User: The target is an ABM domain-containing protein: MISIANQLNVTFGSKDLLTQYISNYPERSFKLLQSNNDPDDLQYQLIDVSNEPSIFKYGKSFSIIESSGSDELRGLFNFTFFKLNNDQIKSFVALTKLKIFDNSEKPFLRALLLKDNNNINEYILLTLWATNYDLDHWRDSTSYQAIFSSLVNPITPSYSNVYYPAT

The starting nanobody, numbered sequentially, is: EVQLVESGGGLVQPGGSLRLSCAASGFTSKRYFMAWFRQAPGKEREFVAESINEDNPGYGASVVGRFTMSRDDSKNTVYLQMNSLRAEDTAVYYCAAGGNTRYYRSRYYWGQGTLVTVSS

In silico complex, binder last:
């Protein structure tokens, strides 16, 4: 079934550039994020949750294929990146849905499974947290660990970064 | 070498207030999630408060509304203001620092702890 896609658009850039997007497109629902990571690790990120086609000159667009928890965009934003082999995609999506989205326990504020619109092998698990402590505790859970134990020989090892709202 | 040194613990009556400090050295606290934990006798260590930066504190359910965490990154110091103290707040309080890493979970560095006793 082809449905109206729920879409999330992402770009990276300087704080000034990203703030300019916010000022120039006041009808859009943007969230400006920053990270404490190494300066070379894209310190600022702007996400667009308007469910509209991207207006970013350089960026990526994702389809939201699973969603759970609050509809608020707040807290710590943990982006876990996956680049999968073709034969891993179906099982990854199914297992992630089972262990996270269909799970009655929801330790996160919100969880989203994002599929890259232009790279069929690329996914982001976006989870929102009240504290970094809660996120770390969840990473040790059997539900979270089961997802990663199922990924034998991925194209690249998965990794994650934590962002938080910028002022 | 990373070091965290807590101070300000002591005996306080129920309903009273106490302010804890944690002095950090060997790193720049602004790049770390700074946190407070506590451990009462015979119980597991409990999360109390966390702050990514001076503007974004988060709290455990048992202390929200009563405790306020702050940090002064220019002095590499974090604080825990504890108000409306109760007997169940009696514990050793630990300062902790956790790094945000691209590849994996935060690693916590821990202080030695400071004892808070809430008793009439």
């Amino acid at each position: 079934m082809i449905s109206i896609a729920n879409q999330l658009n992402v770009t990276f850039g300087s704080k000034d550039l990203l703030t300019q997007y916010i000022s120039n497109y006041p009808e859009r629902s943007f969230k400006l994020l920053q990270s404490n990571n190494d300066p070379d690790d894209l310190q600022y990120q702007l996400i667009d949750v308007s469910n509209e086609p991207s207006i970013f000159k350089y960026g990526k667009s994702f389809s939201i294929i699973e969603s759970s928890g609050s509809d608020e965009l707040r807290g710590l934003f943990n982006f876990t990146f996956f680049k999968l082999n073709n034969d891993q995609i179906k099982s990854f999506v199914a297992l992630t849905k089972l262990k996270i989205f269909d799970n009655s326990e929801k330790p996160f504020l919100r969880a989203l499974l994002l599929k890259d619109n232009n790279n069929i092998n690329e996914y982001i698990l976006l989870t929102l947290w009240a504290t970094n402590y809660d996120l770390d505790h969840w990473r040790d859970s059997t539900s979270y660990q089961a997802i990663f134990s199922s990924l034998v020989n991925p194209i690249t090892p998965s990794y994650s970064n934590v962002y938080y709202p910028a002022t | 070498e990373v070091q965290l040194v807590e101070s300000g613990g002591g005996l306080v009556q129920p309903g009273g207030s106490l302010r804890l400090s944690c002095a950090a050295s060997g790193f720049t606290s602004k790049r770390y999630f700074m946190a407070w934990f506590r451990q009462a006798p015979g119980k597991e260590r409990e999360f109390v408060a966390e702050s990514i930066n001076e503007d974004n504190p988060g709290y455990g359910a048992s202390v929200v509304g009563r405790f306020t965490m702050s940090r002064d990154d220019s002095k590499n110091t974090v604080y825990l203001q504890m108000n409306s103290l109760r007997a169940e707040d009696t514990a050793v309080y630990y300062c902790a620092a956790g790094g945000n890493t691209r590849y994996y979970r935060s690693r916590y560095y821990w202080g030695q702890g400071t004892l808070v006793t809430v008793s009439s």

Model: All structures and binding outcomes here are computed predictions, not measurements.

User: Is Arg31Met in CDR1, together with Glu50Thr in CDR2, a downgrade from the start?

Model: Yes, a predicted downgrade. Neither design docks convincingly, so contacts cannot explain it or single out either change. The start remains the working design.

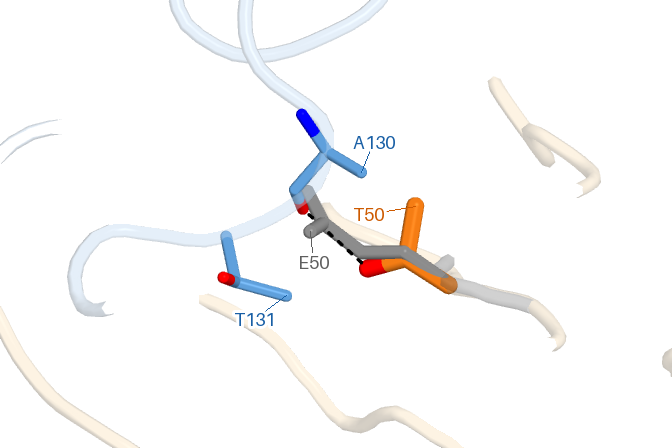
Glu50Thr is overlaid near target Ala130 and Thr131, with the old side chain gray, the new orange and target residues blue. Dashes in these pictures mark polar contacts in a single prediction; a bond that most other predictions lack is treated as absent in the text.

User: Does Thr101Ser in CDR3 favour or disfavour binding?

Model: Neither, by prediction. Removing a methyl group leaves the binder's placement uncertain, and threonine stays.

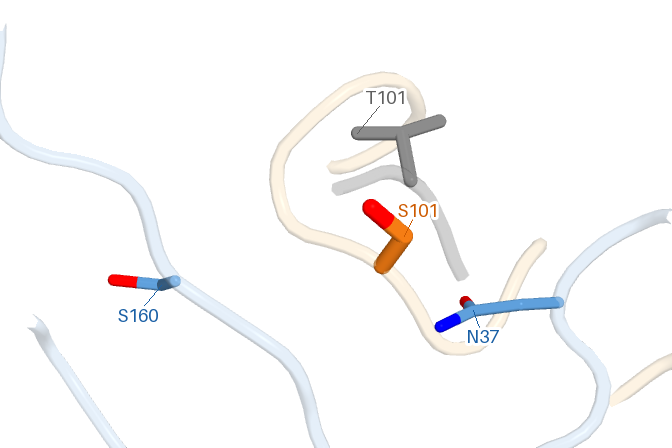
Thr101Ser is shown with target Asn37 and Ser160.

User: Would binding suffer with Gly58Leu in CDR2?

Model: No, it is expected to hold steady. The added hydrophobic bulk yields no reliable pose and is not kept.

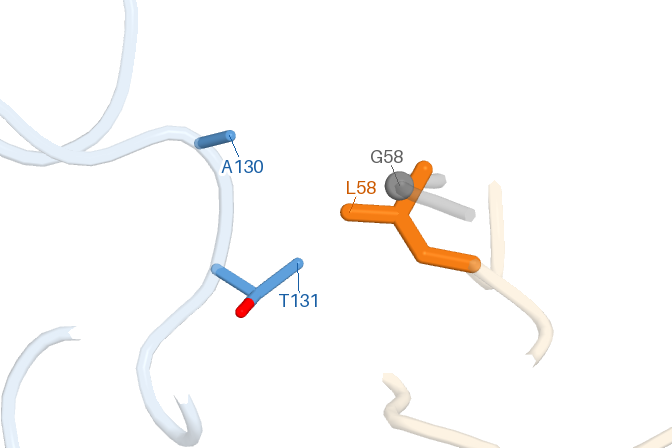
Gly58Leu is shown with target Ala130 and Thr131.

User: Up, down or flat: how does Tyr32Leu in CDR1 affect binding?

Model: Up, by prediction, and this becomes the working design. A defined pose emerges, although the leucine only grazes target Asn36. The larger tyrosine may have obstructed docking, but the contacts do not establish that.

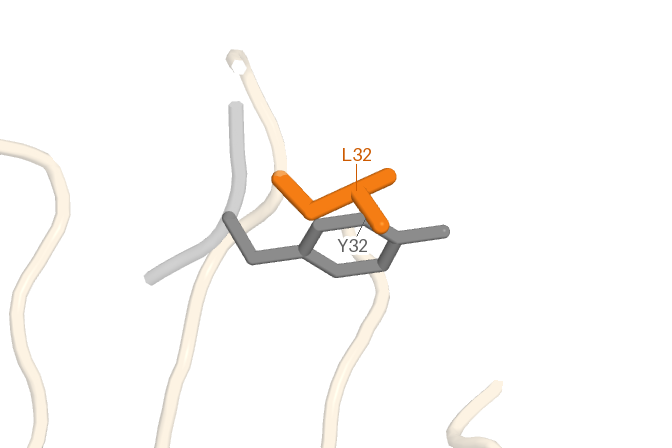
Tyr32Leu is shown on its own.

User: Does Arg31Phe with Arg102Phe in CDR3 lose affinity?

Model: Yes, predicted affinity is lost. Binder Arg31 rests against target Asn36 and pairs with Asp38, while binder Arg102 forms a salt bridge to target Asp41 and a backbone hydrogen bond to Ser160. With both replaced, docking becomes uncertain, perhaps because phenylalanines cannot complement this acidic loop. Both arginines stay.

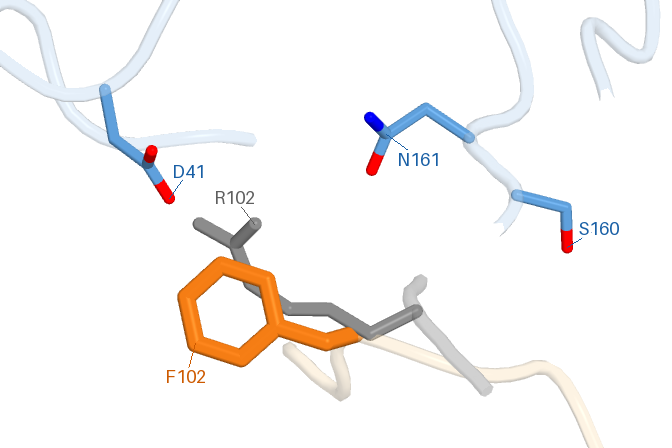
Arg102Phe is overlaid near target Asp41, Ser160 and Asn161.

User: Is Thr101Ser a downgrade in this working design?

Model: No, the prediction is essentially a lateral move. Threonine only brushes target Ser160 and Asn161, and serine makes no lasting contact, so little seems at stake. Threonine stays.

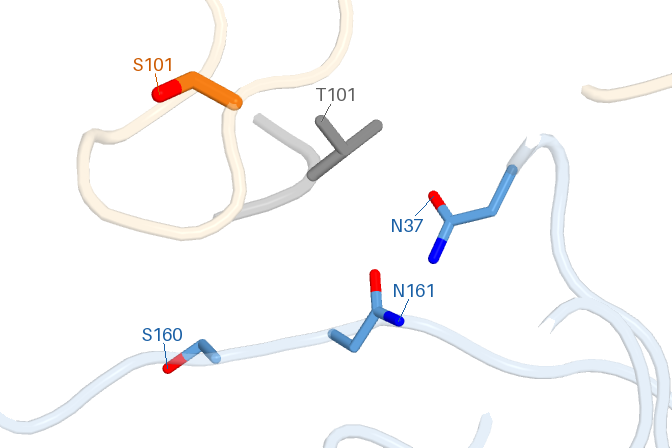
Thr101Ser is shown with target Asn37, Ser160 and Asn161.

User: Does Glu50Ser favour or disfavour binding?

Model: It strongly disfavours predicted binding and is dropped. Glutamate lies against target Thr131 and Asn132 and hydrogen-bonds to the backbone of Asn132 and Tyr133. Serine is probably too short to reach, and the pose becomes unreliable.

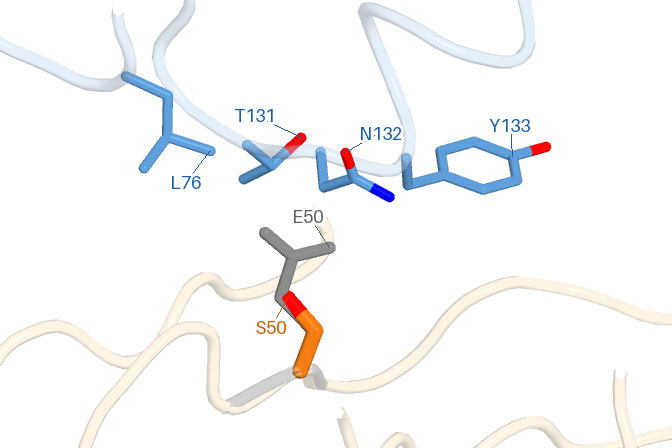
Glu50Ser is overlaid near target Leu76, Thr131, Asn132 and Tyr133.

User: Would binding suffer with Gly58Thr?

Model: Yes, modelled binding suffers, so glycine stays. It only skims target Thr131, yet threonine leaves no convincing pose. A side chain may crowd this spot, a cost that leucine could have escaped earlier with no settled pose to disturb.

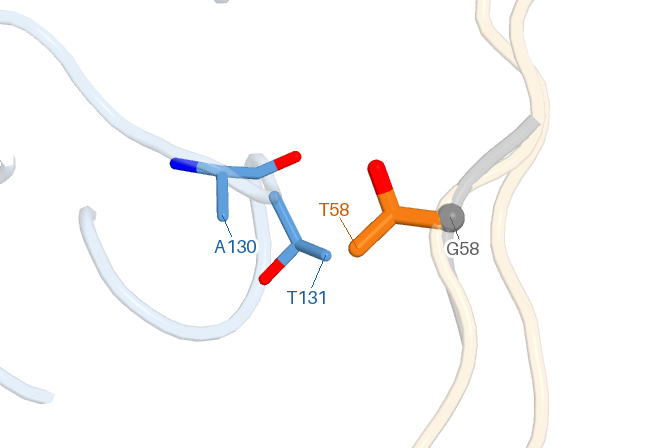
Gly58Thr is overlaid near target Ala130 and Thr131.

User: Up, down or flat for Glu50Gln?

Model: Sharply down in the prediction, so glutamate stays. Glutamine has similar reach, yet docking becomes uncertain. This suggests that the bonds to the target backbone at Asn132 and Tyr133 need a charged carboxylate as well as length.

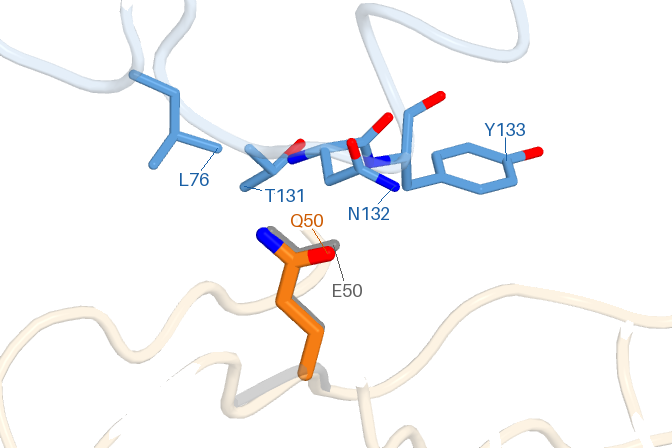
Glu50Gln is overlaid near target Leu76, Thr131, Asn132 and Tyr133.

User: Does Arg102Ser lose affinity?

Model: No, computed affinity is preserved. The binder repositions, trading its links to target Asp41 and Ser160 for a hydrogen bond between the serine's backbone and target Arg139. The salt bridge appears dispensable, though the working design keeps arginine.

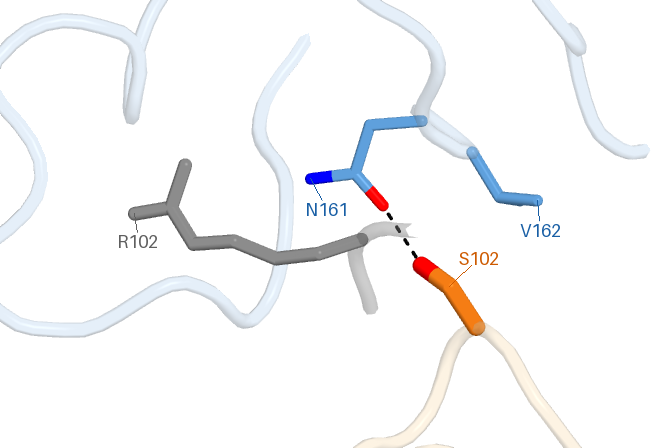
Arg102Ser is overlaid near target Asn161 and Val162.

User: Is Gly99Arg in CDR3 a downgrade?

Model: No, a predicted upgrade, and it is kept. Glycine has no persistent contact, whereas arginine lightly touches the target loop from Asn36 to Pro39, whose acidity may suit it. As the pose moves, binder Asn100 gains hydrogen bonds to target Asn36 and Asn132, and binder Arg102 to target Asn161, while binder Asn53 stops packing against target Tyr164.

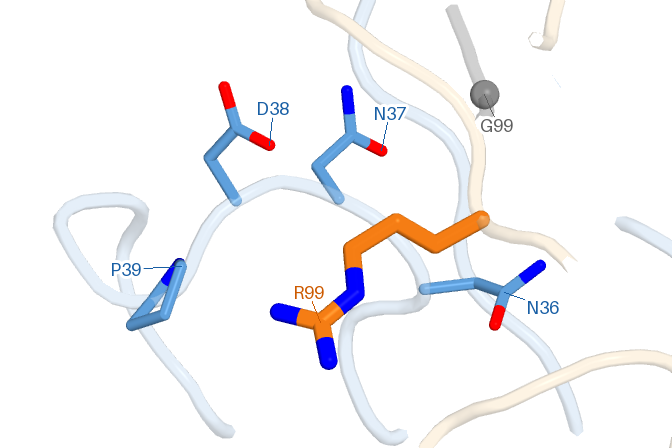
Gly99Arg is shown with target Asn36, Asn37, Asp38 and Pro39.

User: Does Ser106Tyr in CDR3 favour or disfavour binding?

Model: It disfavours modelled binding, so serine stays. A hydrogen bond to target Asn132 gives way to packing, and binder Asn100 and Arg102 lose their bonds to target Asn36 and Asn161. The bulky ring may displace the loop.

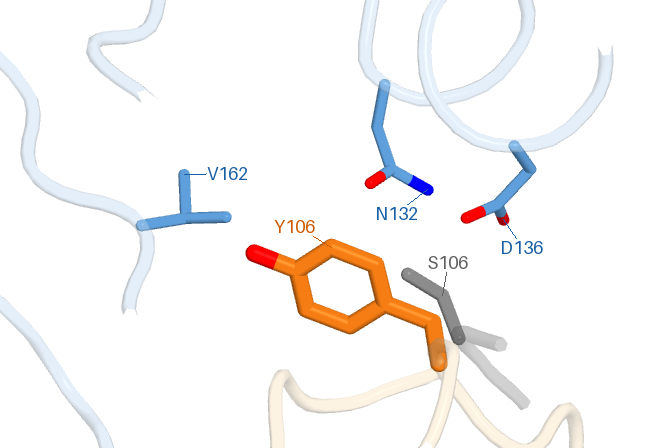
Ser106Tyr is shown with target Asn132, Asp136 and Val162.

User: Would binding suffer with Gly98Lys in CDR3?

Model: No, it is predicted to improve, and lysine is kept. A position without stable contact now forms a salt bridge to target Asp136, a plausible source of the gain. Binder Asn53 and Asn56 also engage target Tyr164, although binder Asn100 loses interactions with target Asn36, Asn132 and Val162.

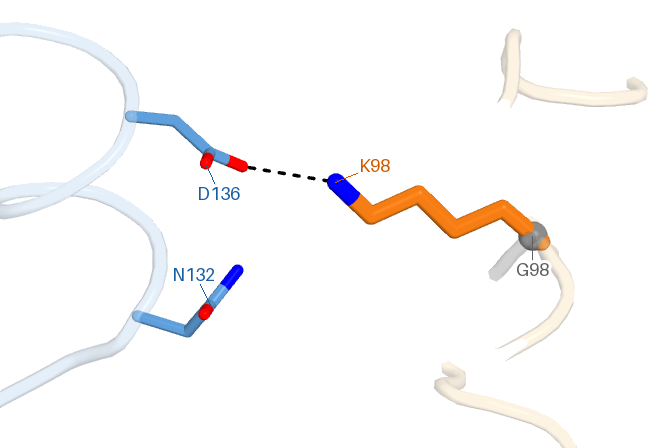
Gly98Lys is overlaid near target Asn132 and Asp136.

User: Does Phe33Met in CDR1 with Thr101Ser lose affinity?

Model: No, it gains predicted affinity, and both carry forward. Methionine nestles against target Asn132 as phenylalanine does, and binder position 101 remains peripheral. Binder Arg102 gains a salt bridge to target Asp40 and packing against Leu42, while binder Ile52 loses its packing on target Leu76. Neither change can be credited alone.

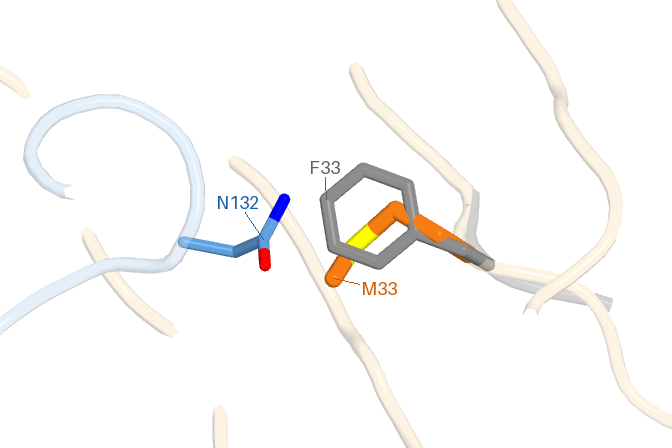
Phe33Met is shown with target Asn132.

User: Is Asn53Ser in CDR2 a downgrade?

Model: No, a computed upgrade, which joins the working design. Serine still lies against target Tyr164, here without asparagine's hydrogen bond. Target Asp40 switches its salt bridge from binder Arg102 to binder Arg31. These contacts do not clearly explain the gain.

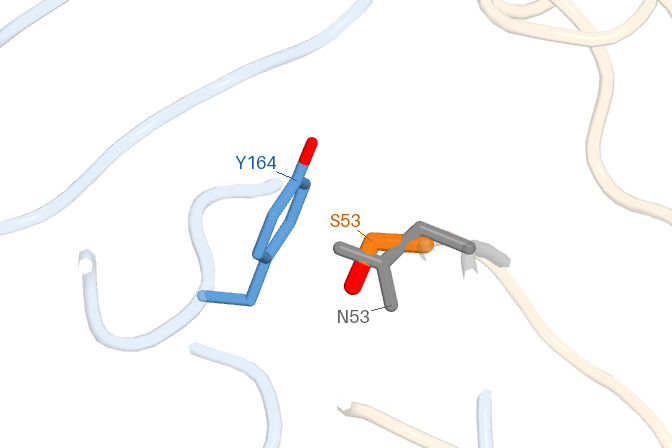
Asn53Ser is shown with target Tyr164.

User: Does Arg105Asn in CDR3 favour or disfavour binding?

Model: It disfavours predicted binding and is dropped. Arginine forms salt bridges with target Asp136 and Asp140 and bonds to the Asp136 backbone, apparently outweighing repulsion from the adjacent target Arg139. Asparagine scarcely reaches Asp136 and Arg139, and binder Arg102 loses its packing against target Leu42.

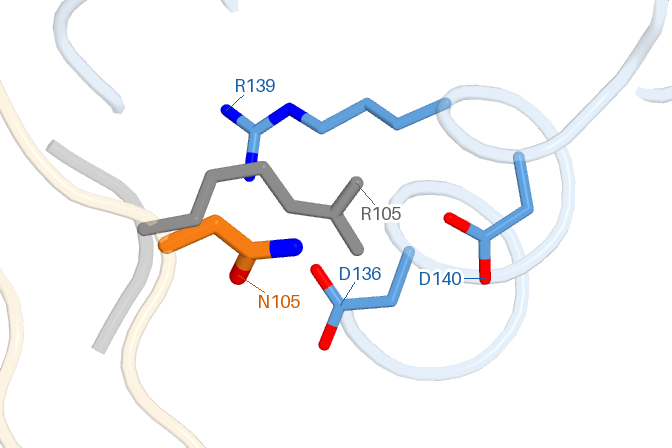
Arg105Asn is shown with target Asp136, Arg139 and Asp140.

User: Would binding suffer with Asn56Tyr in CDR2?

Model: No, it is expected to improve, and tyrosine is kept. Asparagine rests only on target Tyr164. Tyrosine spreads across target Gly75, Leu76, Tyr164 and Pro165 and hydrogen-bonds to the Gly75 backbone. A ring with a polar tip seems well suited to this largely hydrophobic patch.

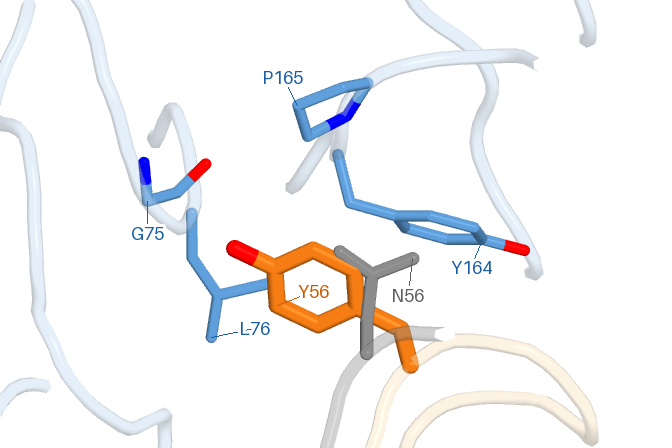
Asn56Tyr is shown with target Gly75, Leu76, Tyr164 and Pro165.

User: Up, down or flat for Asn100Asp with Arg105Tyr, both in CDR3?

Model: Far down, by prediction, and neither is kept. Binder position 100 still touches target Asn37 but loses hydrogen bonds to the Asn36 and Asp38 backbone. Tyrosine forfeits arginine's salt bridges and finds no stable partner, and binder Ser29 and Arg31 lose contacts around target Asp38. A more negative binder probably suits this acidic surface poorly, though the changes' effects cannot be separated.

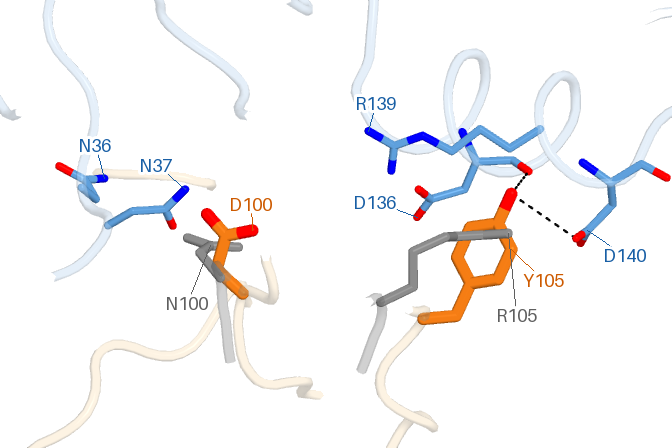
Asn100Asp and Arg105Tyr are shown with target Asn36, Asn37, Asp136, Arg139 and Asp140.

User: Which design is best overall?

Model: The one combining Tyr32Leu, Phe33Met, Asn53Ser, Asn56Tyr, Gly98Lys, Gly99Arg and Thr101Ser. It is predicted to bind far better than the start, with a confidently modelled interface: EVQLVESGGGLVQPGGSLRLSCAASGFTSKRLMMAWFRQAPGKEREFVAESISEDYPGYGASVVGRFTMSRDDSKNTVYLQMNSLRAEDTAVYYCAAKRNSRYYRSRYYWGQGTLVTVSS

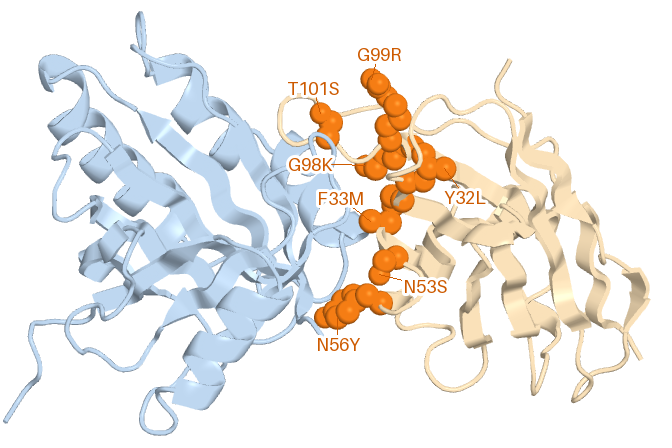
The final complex shows the target in pale blue, the binder in pale orange and changed side chains as orange spheres.

User: What does this target want from a binder?

Model: The predictions favour positive side chains facing its acidic patches: binder Lys98 and Arg105 at the target helix carrying Asp136 and Asp140, and binder Arg31 and Arg99 near the target loop around Asp38. Binder Asn100 and Arg102 bond to that loop's backbone, although position 102 tolerates serine in an earlier design.

They also favour a carboxylate at binder position 50 for the target backbone at Asn132 and Tyr133, with binder framework residues Phe37 and Phe47 against target Tyr133. Binder Ile52 and Tyr56 supply hydrophobic cover for target Leu76 and Tyr164, while binder Ser53 hydrogen-bonds to that tyrosine in the final model. Leucine is preferred over tyrosine at binder position 32.

On the binder, the predictions argue against replacing Glu50, even with glutamine, removing the charge at 105, swapping both Arg31 and Arg102 for phenylalanine, or adding bulk at 58 or 106.